# Tuning a nanobody against Hsp15

The target is the heat shock protein Hsp15 from Rhodobacterales, possibly just one domain of it. The binding site is a patch of strands and loops, mostly toward the end of the chain.

Target sequence: MARRAKKGGGTAAPNQNGSPDEDTDSPDSCRIDKWLFYTRFFKTRSLATEMITKGRLRINGQRQPKPGHAVRPGDTLTFPMAKETRVIRVGSIATRRGPAAEAQSHYTDLAPPPDATLSPLE

Starting nanobody: QVQLVESGGGLVQPGGSLRLSCAASRSLSDLLSLGWYRQAPGKERESVASHFPYDIILYADSVKGRFTISRDNAKNTVYLQMNSLKPEDTAVYYCTTRFGDSPPPSWGQGTQVTVSS

The predicted pose of the binder on its target:
Amino acid sequence: MARRAKKGGGTAAPNQNGSPDEDTDSPDSCRIDKWLFYTRFFKTRSLATEMITKGRLRINGQRQPKPGHAVRPGDTLTFPMAKETRVIRVGSIATRRGPAAEAQSHYTDLAPPPDATLSPLE
Amino acid sequence: QVQLVESGGGLVQPGGSLRLSCAASRSLSDLLSLGWYRQAPGKERESVASHFPYDIILYADSVKGRFTISRDNAKNTVYLQMNSLKPEDTAVYYCTTRFGDSPPPSWGQGTQVTVSS
């Protein structure tokens, strides 16, 4: 390993738009492409990365084409899925791709699809 | 728990305008999201207009340019201004809100809009 300190200024190990080390995540942030994968919005991290690099993601109202951009609790995410636009408030930073219930505990869906919970007039 | 009461619906001719109101039983100061949905007979409820944090506003493609969502915090009221109404806009319109301290969204009882000659 090069003696490069985190502040060496030279080229570090390869990275994918993130920090030169693999552990840039913290309790309060991680890469948005990882988060979207961990929370099951995308079946693979590569699918999340593709959506982001095509410029389809907004974070807090601003387009964010960098898949390594840090996401934090309280951020509002807007992005397309096949049939709908999702608007998601980040509640916490997921650390793994867990079961669906765990994934859902990390966010609030601000624009849930209309479903059987509808209260019809008749 | 928040109560929402929609009003302002009615019968209107094609090309006409209506403004729907949704009075909330609490202050809108910590509102996380608000929206208008509609349901026509025999169809699923669909989103019409929604307002989210950071001024993110989404409209259904069928209403873009004709409908405008807004609110008046002093009156605890959300509005939907509907212009250039068409027969396909005929539906029951519901408002919905979500506050930061309340997990499920609140829904109103609905107001009928009928666009017909």
């Amino acid at each position: 390993m090069a003696r490069r300190a985190k502040k060496g200024g030279g080229t570090a190990a390869p990275n994918q738009n993130g920090s030169p080390d693999e552990d840039t995540d913290s309790p309060d942030s991680c890469r948005i492409d990882k988060w979207l994968f961990y929370t099951r919005f995308f079946k693979t991290r590569s699918l999340a990365t593709e959506m982001i690099t095509k410029g389809r993601l907004r974070i807090n109202g601003q387009r964010q084409p960098k898949p390594g951009h840090a996401v934090r609790p309280g951020d509002t995410l807007t992005f397309p899925m096949a049939k709908e636009t999702r608007v998601i408030r980040v509640g916490s930073i997921a650390t793994r791709r867990g079961p669906a219930a765990e994934a859902q505990s990390h966010y609030t869906d601000l624009a849930p699809p209309p479903d059987a919970t509808l209260s019809p007039l008749e | 728990q928040v109560q929402l009461v929609e009003s302002g619906g009615g019968l209107v001719q094609p090309g006409g305008s209506l403004r729907l109101s949704c009075a909330a039983s609490r202050s809108l100061s910590d509102l996380l999201s608000l929206g208008w949905y509609r349901q026509a007979p025999g169809k699923e409820r669909e989103s019409v207009a929604s307002h989210f944090p950071y001024d993110i506003i989404l409209y259904a493609d069928s209403v873009k340019g004709r409908f405008t969502i807004s609110r008046d915090n002093a009156k605890n009221t959300v509005y939907l201004q509907m212009n250039s109404l068409k027969p396909e806009d005929t539906a029951v319109y519901y408002c919905t809100t979500r506050f930061g301290d309340s997990p499920p969204p609140s829904w109103g009882q609905g107001t009928q809009v009928t666009v017909s000659s």

Residues are numbered sequentially along each chain, not by an antibody scheme. All structures and binding changes here are computed predictions, not measurements. Each round mutates the parent sequence, meaning the best design so far.

At the start, the nanobody's CDR2 loop lies across the target's Asn60, Thr76, Thr85, Val87, Leu110 and Ala111. CDR1, CDR3 and the framework add contacts around it.

## 1. What does Pro105→Arg do?

The binder's Pro105, in CDR3, has no steady contact with the target. With arginine, the modelled interface is about the same, and the parent sequence stays. The pose shifts, but Arg105 only grazes the target's Leu110 and Pro112 and finds no partner for its charge.

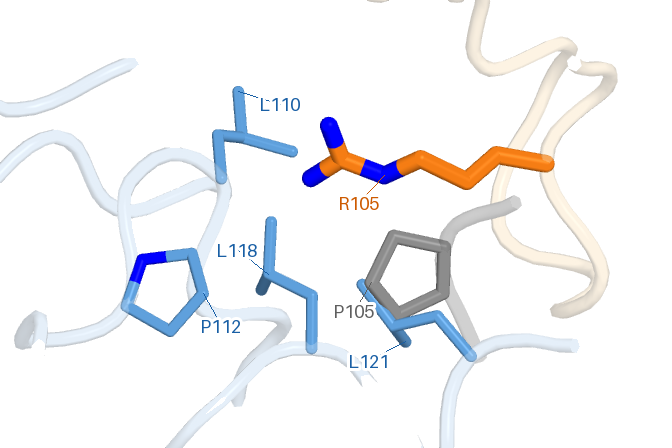
Pro105→Arg near the target's Leu110, Pro112, Leu118 and Leu121, with the old side chain gray, the new one orange and target residues blue. Each close-up shows one of several predicted models, with close polar atoms joined by dashes; a bond that most other predictions lack is treated as absent in the text.

## 2. How does Ser29→Lys + Leu31→Tyr + Gly100→Leu fare?

None of these binder residues, two in CDR1 and one in CDR3, touches the target consistently. The modelled interface improves, and all three mutations are carried forward. Leu100 now rests against the target's Arg89, which the binder's Leu32 lets go, while Lys29 and Tyr31 make no lasting contact. Leucine may suit the hydrocarbon stem of that arginine, but its contribution is not isolated.

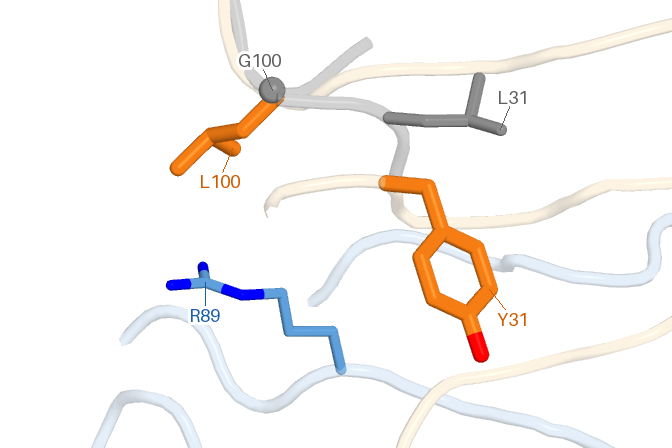
Gly100→Leu and Leu31→Tyr, with the target's Arg89.

## 3. What does Pro105→Arg do in this background?

The binder's Pro105 still has no steady partner. This time the variant is predicted to bind far better, and it becomes the parent sequence. The pose shifts and Arg105 forms a salt bridge with the target's Asp115. The framework joins in: Tyr37 hydrogen-bonds to the same aspartate, and Ser47 meets the target's Pro114.

The charge pair probably anchors this arrangement. The same mutation was neutral in round 1, so its value evidently depends on the rest of the sequence.

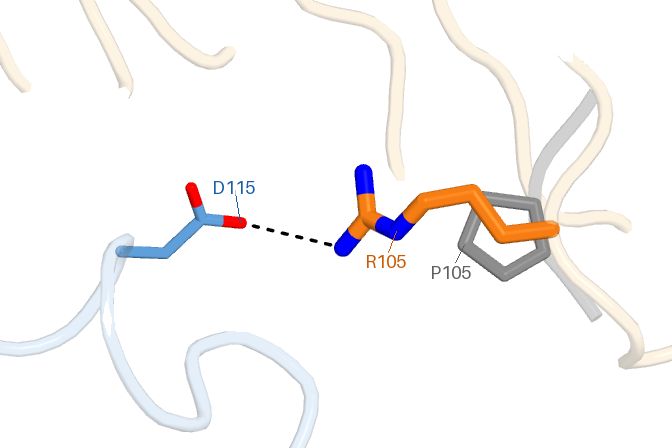
Pro105→Arg, with the target's Asp115.

## 4. What follows from Phe52→Leu?

The binder's Phe52, in CDR2, sits on a hydrophobic patch formed by the target's Val87, Leu110 and Ala111. The mutation is expected to hurt and is dropped. Leucine keeps Val87 and Leu110 but misses Ala111, and neighboring contacts rearrange. It probably covers the patch less fully than a flat ring.

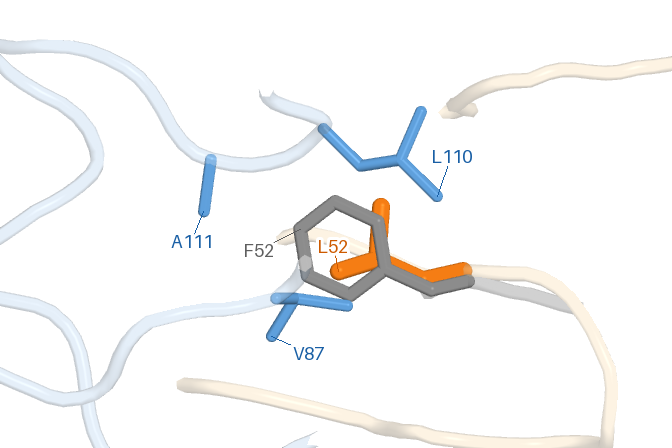
Phe52→Leu, with the target's Val87, Leu110 and Ala111.

## 5. And from Phe52→Trp?

Here a larger ring replaces the one on the target's Val87, Leu110 and Ala111. The modelled interface deteriorates sharply, so Phe52 stays. No reliable pose emerges, leaving no contacts to inspect, but tryptophan may be too bulky for the space.

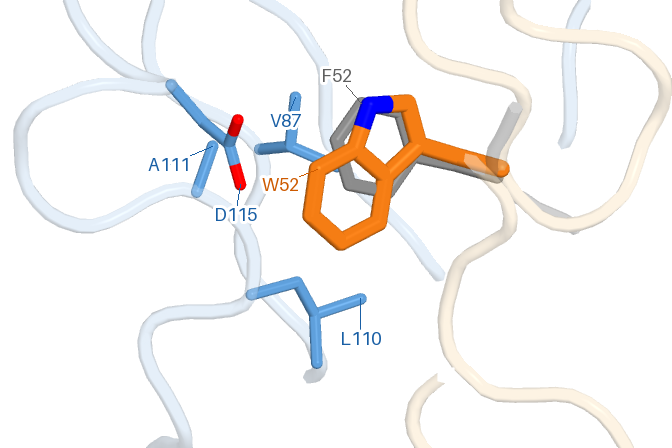
Phe52→Trp, with the target's Val87, Leu110, Ala111 and Asp115.

## 6. What is the effect of Ile56→His?

The binder's Ile56, also in CDR2, leans on the target's Thr78. The histidine variant is predicted to bind much worse and is set aside. His56 still touches Thr78, so the contacts do not explain the decline. A flat, polar ring may fit this spot poorly.

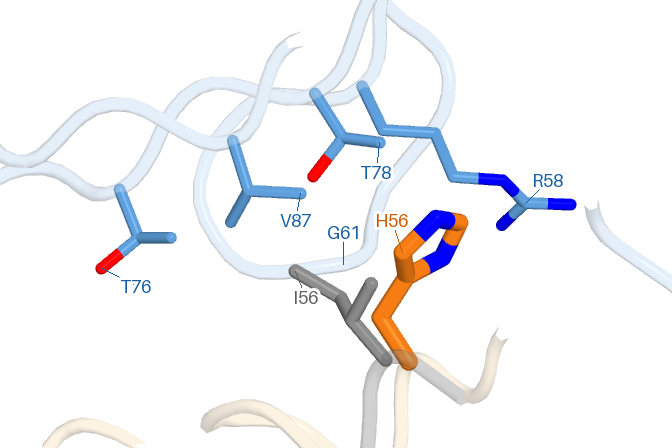
Ile56→His, with the target's Arg58, Gly61, Thr76, Thr78 and Val87.

## 7. Does Leu58→Ile matter?

The binder's Leu58 bridges the target's Thr85 and its Leu118, Ser119 and Pro120. The swap is expected to hurt badly, and leucine stays. Ile58 keeps only Thr85, the pose shifts, and the binder's Tyr37 loses the target's Pro114 and Asp115. The two side chains are isomers, so the likely cause is shape: isoleucine branches closer to the backbone.

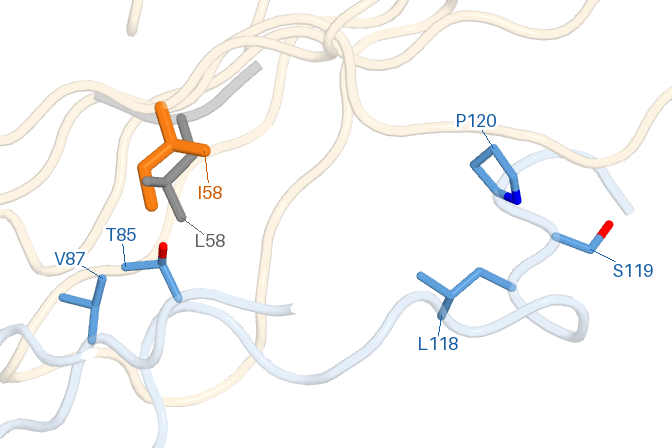
Leu58→Ile, with the target's Thr85, Val87, Leu118, Ser119 and Pro120.

## 8. What about Phe52→Tyr + Pro53→Gly + Leu58→Phe?

The binder's Phe52 covers the hydrophobic patch, Pro53 brushes the target's Thr76 and Leu110, and Leu58 spans from the target's Thr85 to its Leu118–Pro120 loop. The modelled interface deteriorates greatly, and the set is discarded.

Tyr52 keeps the patch, Gly53 has no steady contact, and Phe58 trades the loop for the target's Val87. The pose shifts and framework contacts with the target's Pro114 and Asp115 are lost. Releasing the loop echoes round 7, though no single mutation can be blamed.

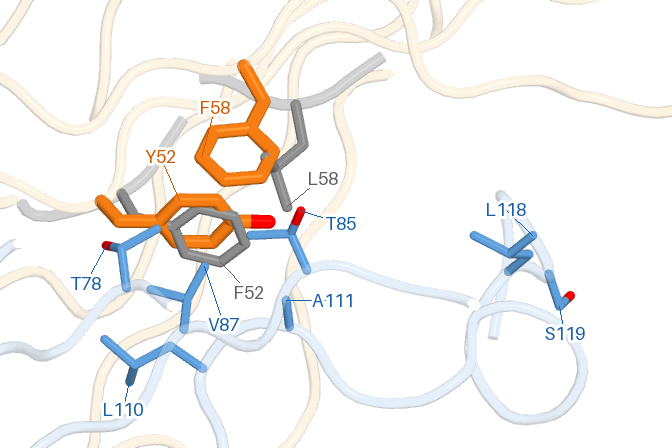
Leu58→Phe and Phe52→Tyr, with the target's Thr78, Thr85, Val87, Leu110, Ala111, Leu118 and Ser119.

## 9. How does Phe52→Thr + Ile56→Phe + Tyr59→Lys turn out?

The binder's Phe52 lies on the patch and Ile56 on the target's Thr78. Its Tyr59 touches the target's Leu121 and makes a backbone-to-backbone hydrogen bond with Ser119. Predicted binding is far worse, and the parent sequence stands. The variant finds no dependable pose. Losing the ring at 52 could contribute, but the three effects cannot be separated.

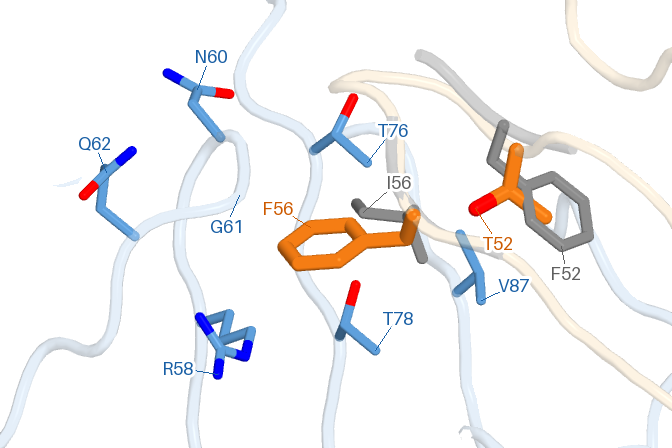
Ile56→Phe and Phe52→Thr laid onto the parent's pose, with the target's Arg58, Asn60, Gly61, Gln62, Thr76, Thr78 and Val87.

## 10. What does Tyr54→Arg change?

The binder's Tyr54, in CDR2, rests on the target's Asn60 and Thr76. Arginine is expected to hurt greatly and is not kept. It adds a hydrogen bond to Asn60 but leaves Thr76, and packing against the target's Asp115 and Arg89 loosens. A flexible, charged chain seems a poor substitute for the ring's broad face.

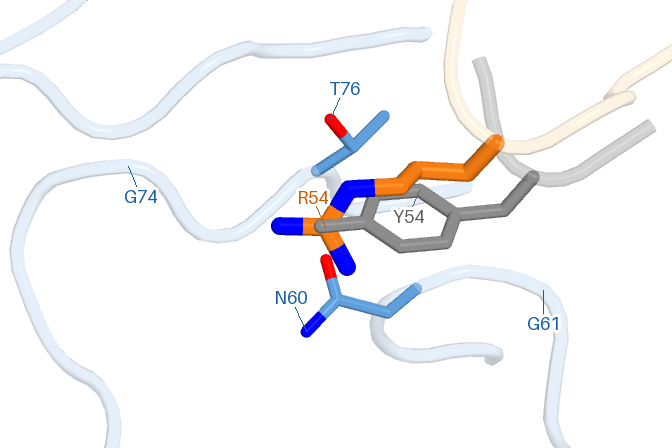
Tyr54→Arg, with the target's Asn60, Gly61, Gly74 and Thr76.

## 11. What comes of Pro53→Leu + Tyr59→Trp + Arg105→Met?

The binder's Pro53 skims the target's Thr76 and Leu110, Tyr59 holds its Ser119 and Leu121, and Arg105 pairs with its Asp115. The modelled interface deteriorates markedly, and none of the mutations is kept.

Leu53 makes only glancing contacts, while Trp59 retains the backbone bond and adds the target's Pro120. Met105 has no steady partner. Given round 3, the lost salt bridge is a plausible cause, though it is not isolated here.

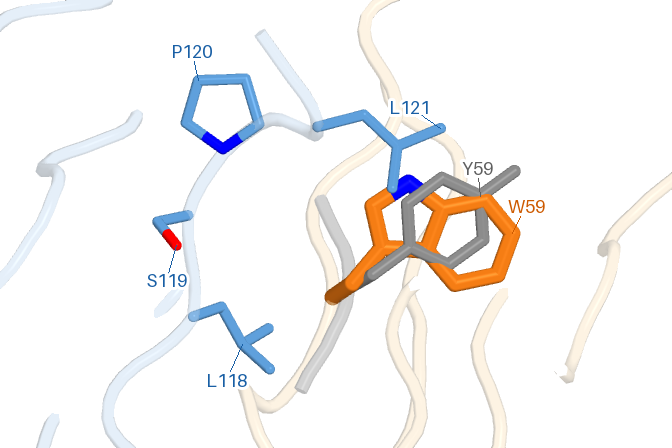
Tyr59→Trp, with the target's Leu118, Ser119, Pro120 and Leu121.

## 12. How does Phe52→Ile + Leu58→Phe + Tyr59→Lys compare?

The binder's Phe52 covers the patch, while Leu58 and Tyr59 together hold the target's Leu118–Leu121 loop. The variant is predicted to bind far worse and is dropped. It settles into no trustworthy pose, perhaps because two parts of the interface are disturbed at once.

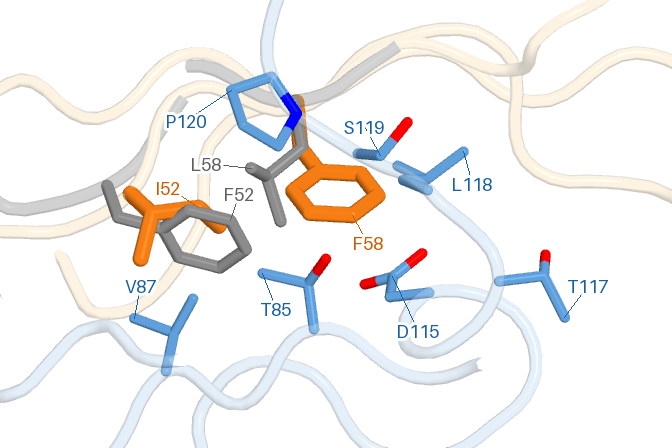
Leu58→Phe and Phe52→Ile laid onto the parent's pose, with the target's Thr85, Val87, Asp115, Thr117, Leu118, Ser119 and Pro120.

## 13. Does Ile56→Leu make a difference?

An isomer replaces the binder's isoleucine on the target's Thr78. The modelled interface deteriorates steeply, so Ile56 remains. Leu56 keeps Thr78 and adds Val87, but the binder's Tyr37 and Ser47 lose the target's Pro114, and Ser47 loses its hydrogen bond to Asp115. Taken with round 6, this suggests that isoleucine's particular shape helps seat the whole binder.

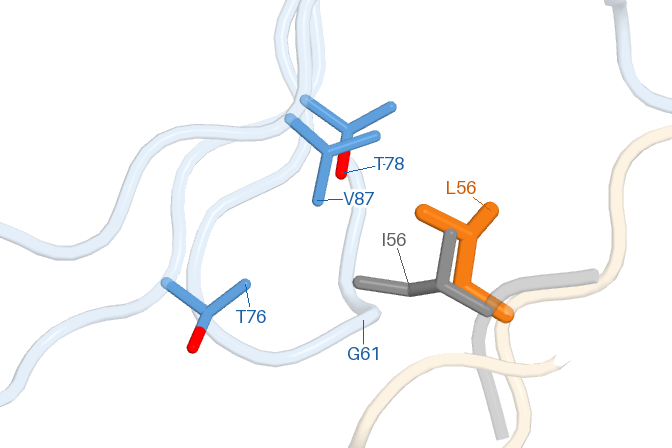
Ile56→Leu, with the target's Gly61, Thr76, Thr78 and Val87.

## 14. What happens with Tyr54→Phe?

This removes the hydroxyl from the ring lying on the target's Asn60 and Thr76. Predicted binding is essentially unchanged, and the parent sequence keeps tyrosine. Phe54 preserves both contacts, and the binder's Ile56 also reaches Thr76. The ring appears to do the work, with little owed to the hydroxyl.

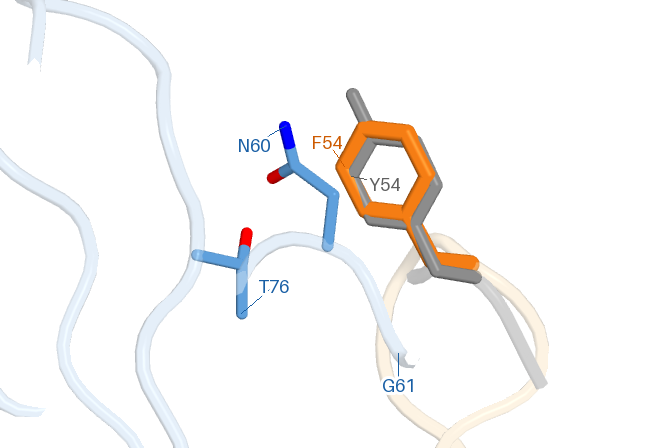
Tyr54→Phe, with the target's Asn60, Gly61 and Thr76.

## 15. What about Leu32→Ile + Tyr54→Ile + Arg98→Ile?

The binder's Leu32 touches the target's Leu110, Tyr54 lies on Asn60 and Thr76, and Arg98 hydrogen-bonds to the backbone of the target's Asp109. The combination is expected to hurt severely and is discarded. No pose is predicted with confidence. Isoleucine offers neither a ring nor a side-chain hydrogen bond, and either loss might matter.

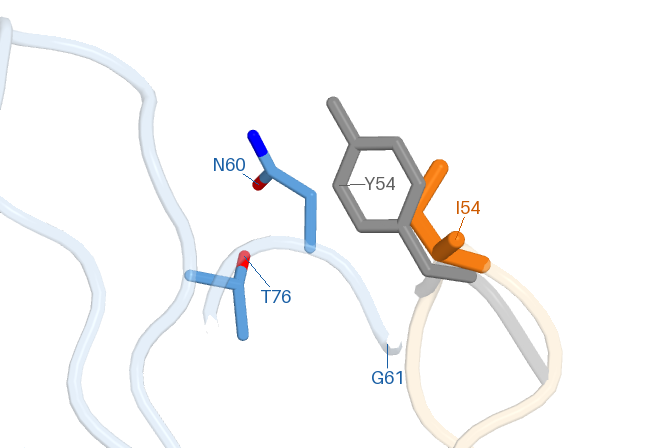
Tyr54→Ile, with the target's Asn60, Gly61 and Thr76.

## 16. How does Ser33→Thr + Pro53→Phe + Arg98→Gln fare?

The binder's Ser33 and Pro53 lightly touch the target's Leu110, with Pro53 also near Thr76, while Arg98 bonds to the target's Asp109 backbone. The modelled interface is far worse, and the parent sequence stays. With no reliable pose, the cause is uncertain. Added bulk at 33 or 53 and shorter reach at 98 are all candidates.

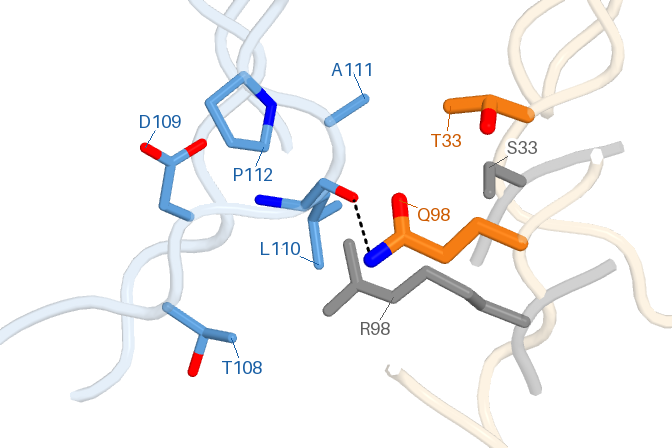
Arg98→Gln and Ser33→Thr, with the target's Thr108, Asp109, Leu110, Ala111 and Pro112.

## 17. What does Phe52→Val do?

A small branched side chain replaces the ring on the target's Val87, Leu110 and Ala111. The variant is predicted to bind much worse, and Phe52 is retained. No convincing pose forms. Valine probably covers even less of the patch than leucine, so hydrophobicity alone seems insufficient.

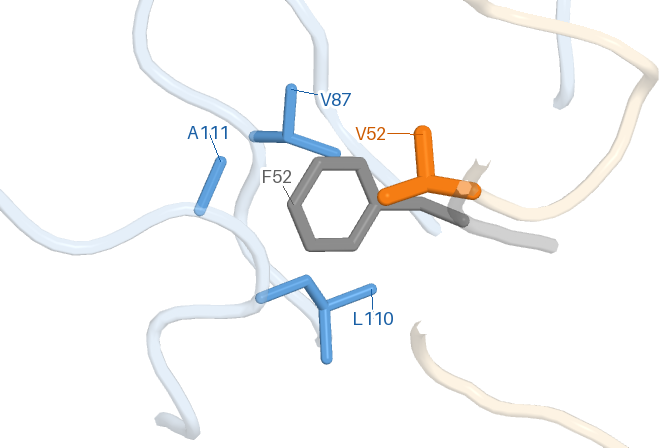
Phe52→Val, with the target's Val87, Leu110 and Ala111.

## 18. What follows from Ile56→Val + Pro104→Glu + Arg105→Glu?

The binder's Ile56 touches the target's Thr78, Pro104 has no steady contact, and Arg105 pairs with the target's Asp115. The modelled interface deteriorates heavily, and the set is not adopted. Val56 keeps Thr78, but neither glutamate finds a partner. The salt bridge is gone and the new negative charges may repel Asp115, although the shorter side chain at 56 could also contribute.

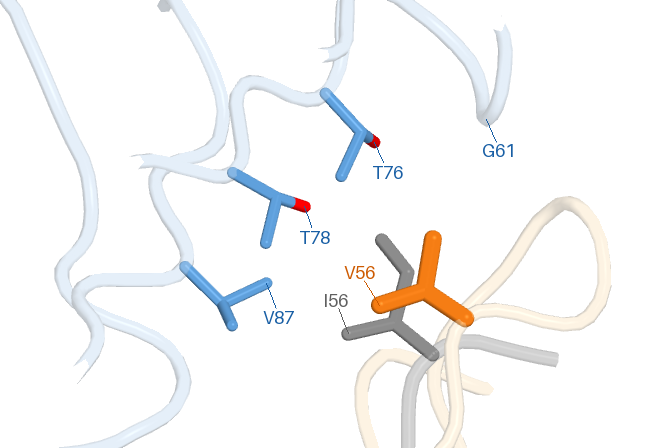
Ile56→Val, with the target's Gly61, Thr76, Thr78 and Val87.

## Which design comes out best?

The best design comes from round 3 and carries Ser29→Lys + Leu31→Tyr + Gly100→Leu + Pro105→Arg. It is predicted to bind far better than the start, with a confidently modelled interface.

Final nanobody: QVQLVESGGGLVQPGGSLRLSCAASRSLKDYLSLGWYRQAPGKERESVASHFPYDIILYADSVKGRFTISRDNAKNTVYLQMNSLKPEDTAVYYCTTRFLDSPPRSWGQGTQVTVSS

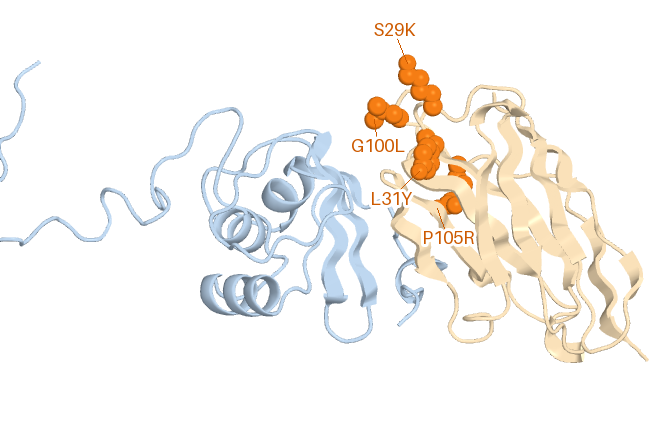
The whole final complex, with the target pale blue, the binder pale orange and side chains that differ from the start as orange spheres.

## What does this target want from a binder?

The predictions favor arginine at binder position 105, paired with the target's Asp115 and supported by the framework's Tyr37 and Ser47. That gain appears only with round 2's mutations in place, among them Leu100 against the target's Arg89.

In CDR2, they favor closely fitted shapes: phenylalanine at 52 on the hydrophobic patch, tyrosine or phenylalanine at 54, isoleucine at 56, and leucine at 58 reaching the target's Leu118–Pro120 loop. The binder's Tyr59, Asp61 and Lys64 also hold the target around Ser119, and Arg98 bonds to its Asp109 backbone, though none is tested alone.

The predictions disfavor smaller aliphatic residues or tryptophan at 52, arginine at 54, histidine at 56, isomer swaps at 56 or 58, and combinations that remove the positive charge at 105.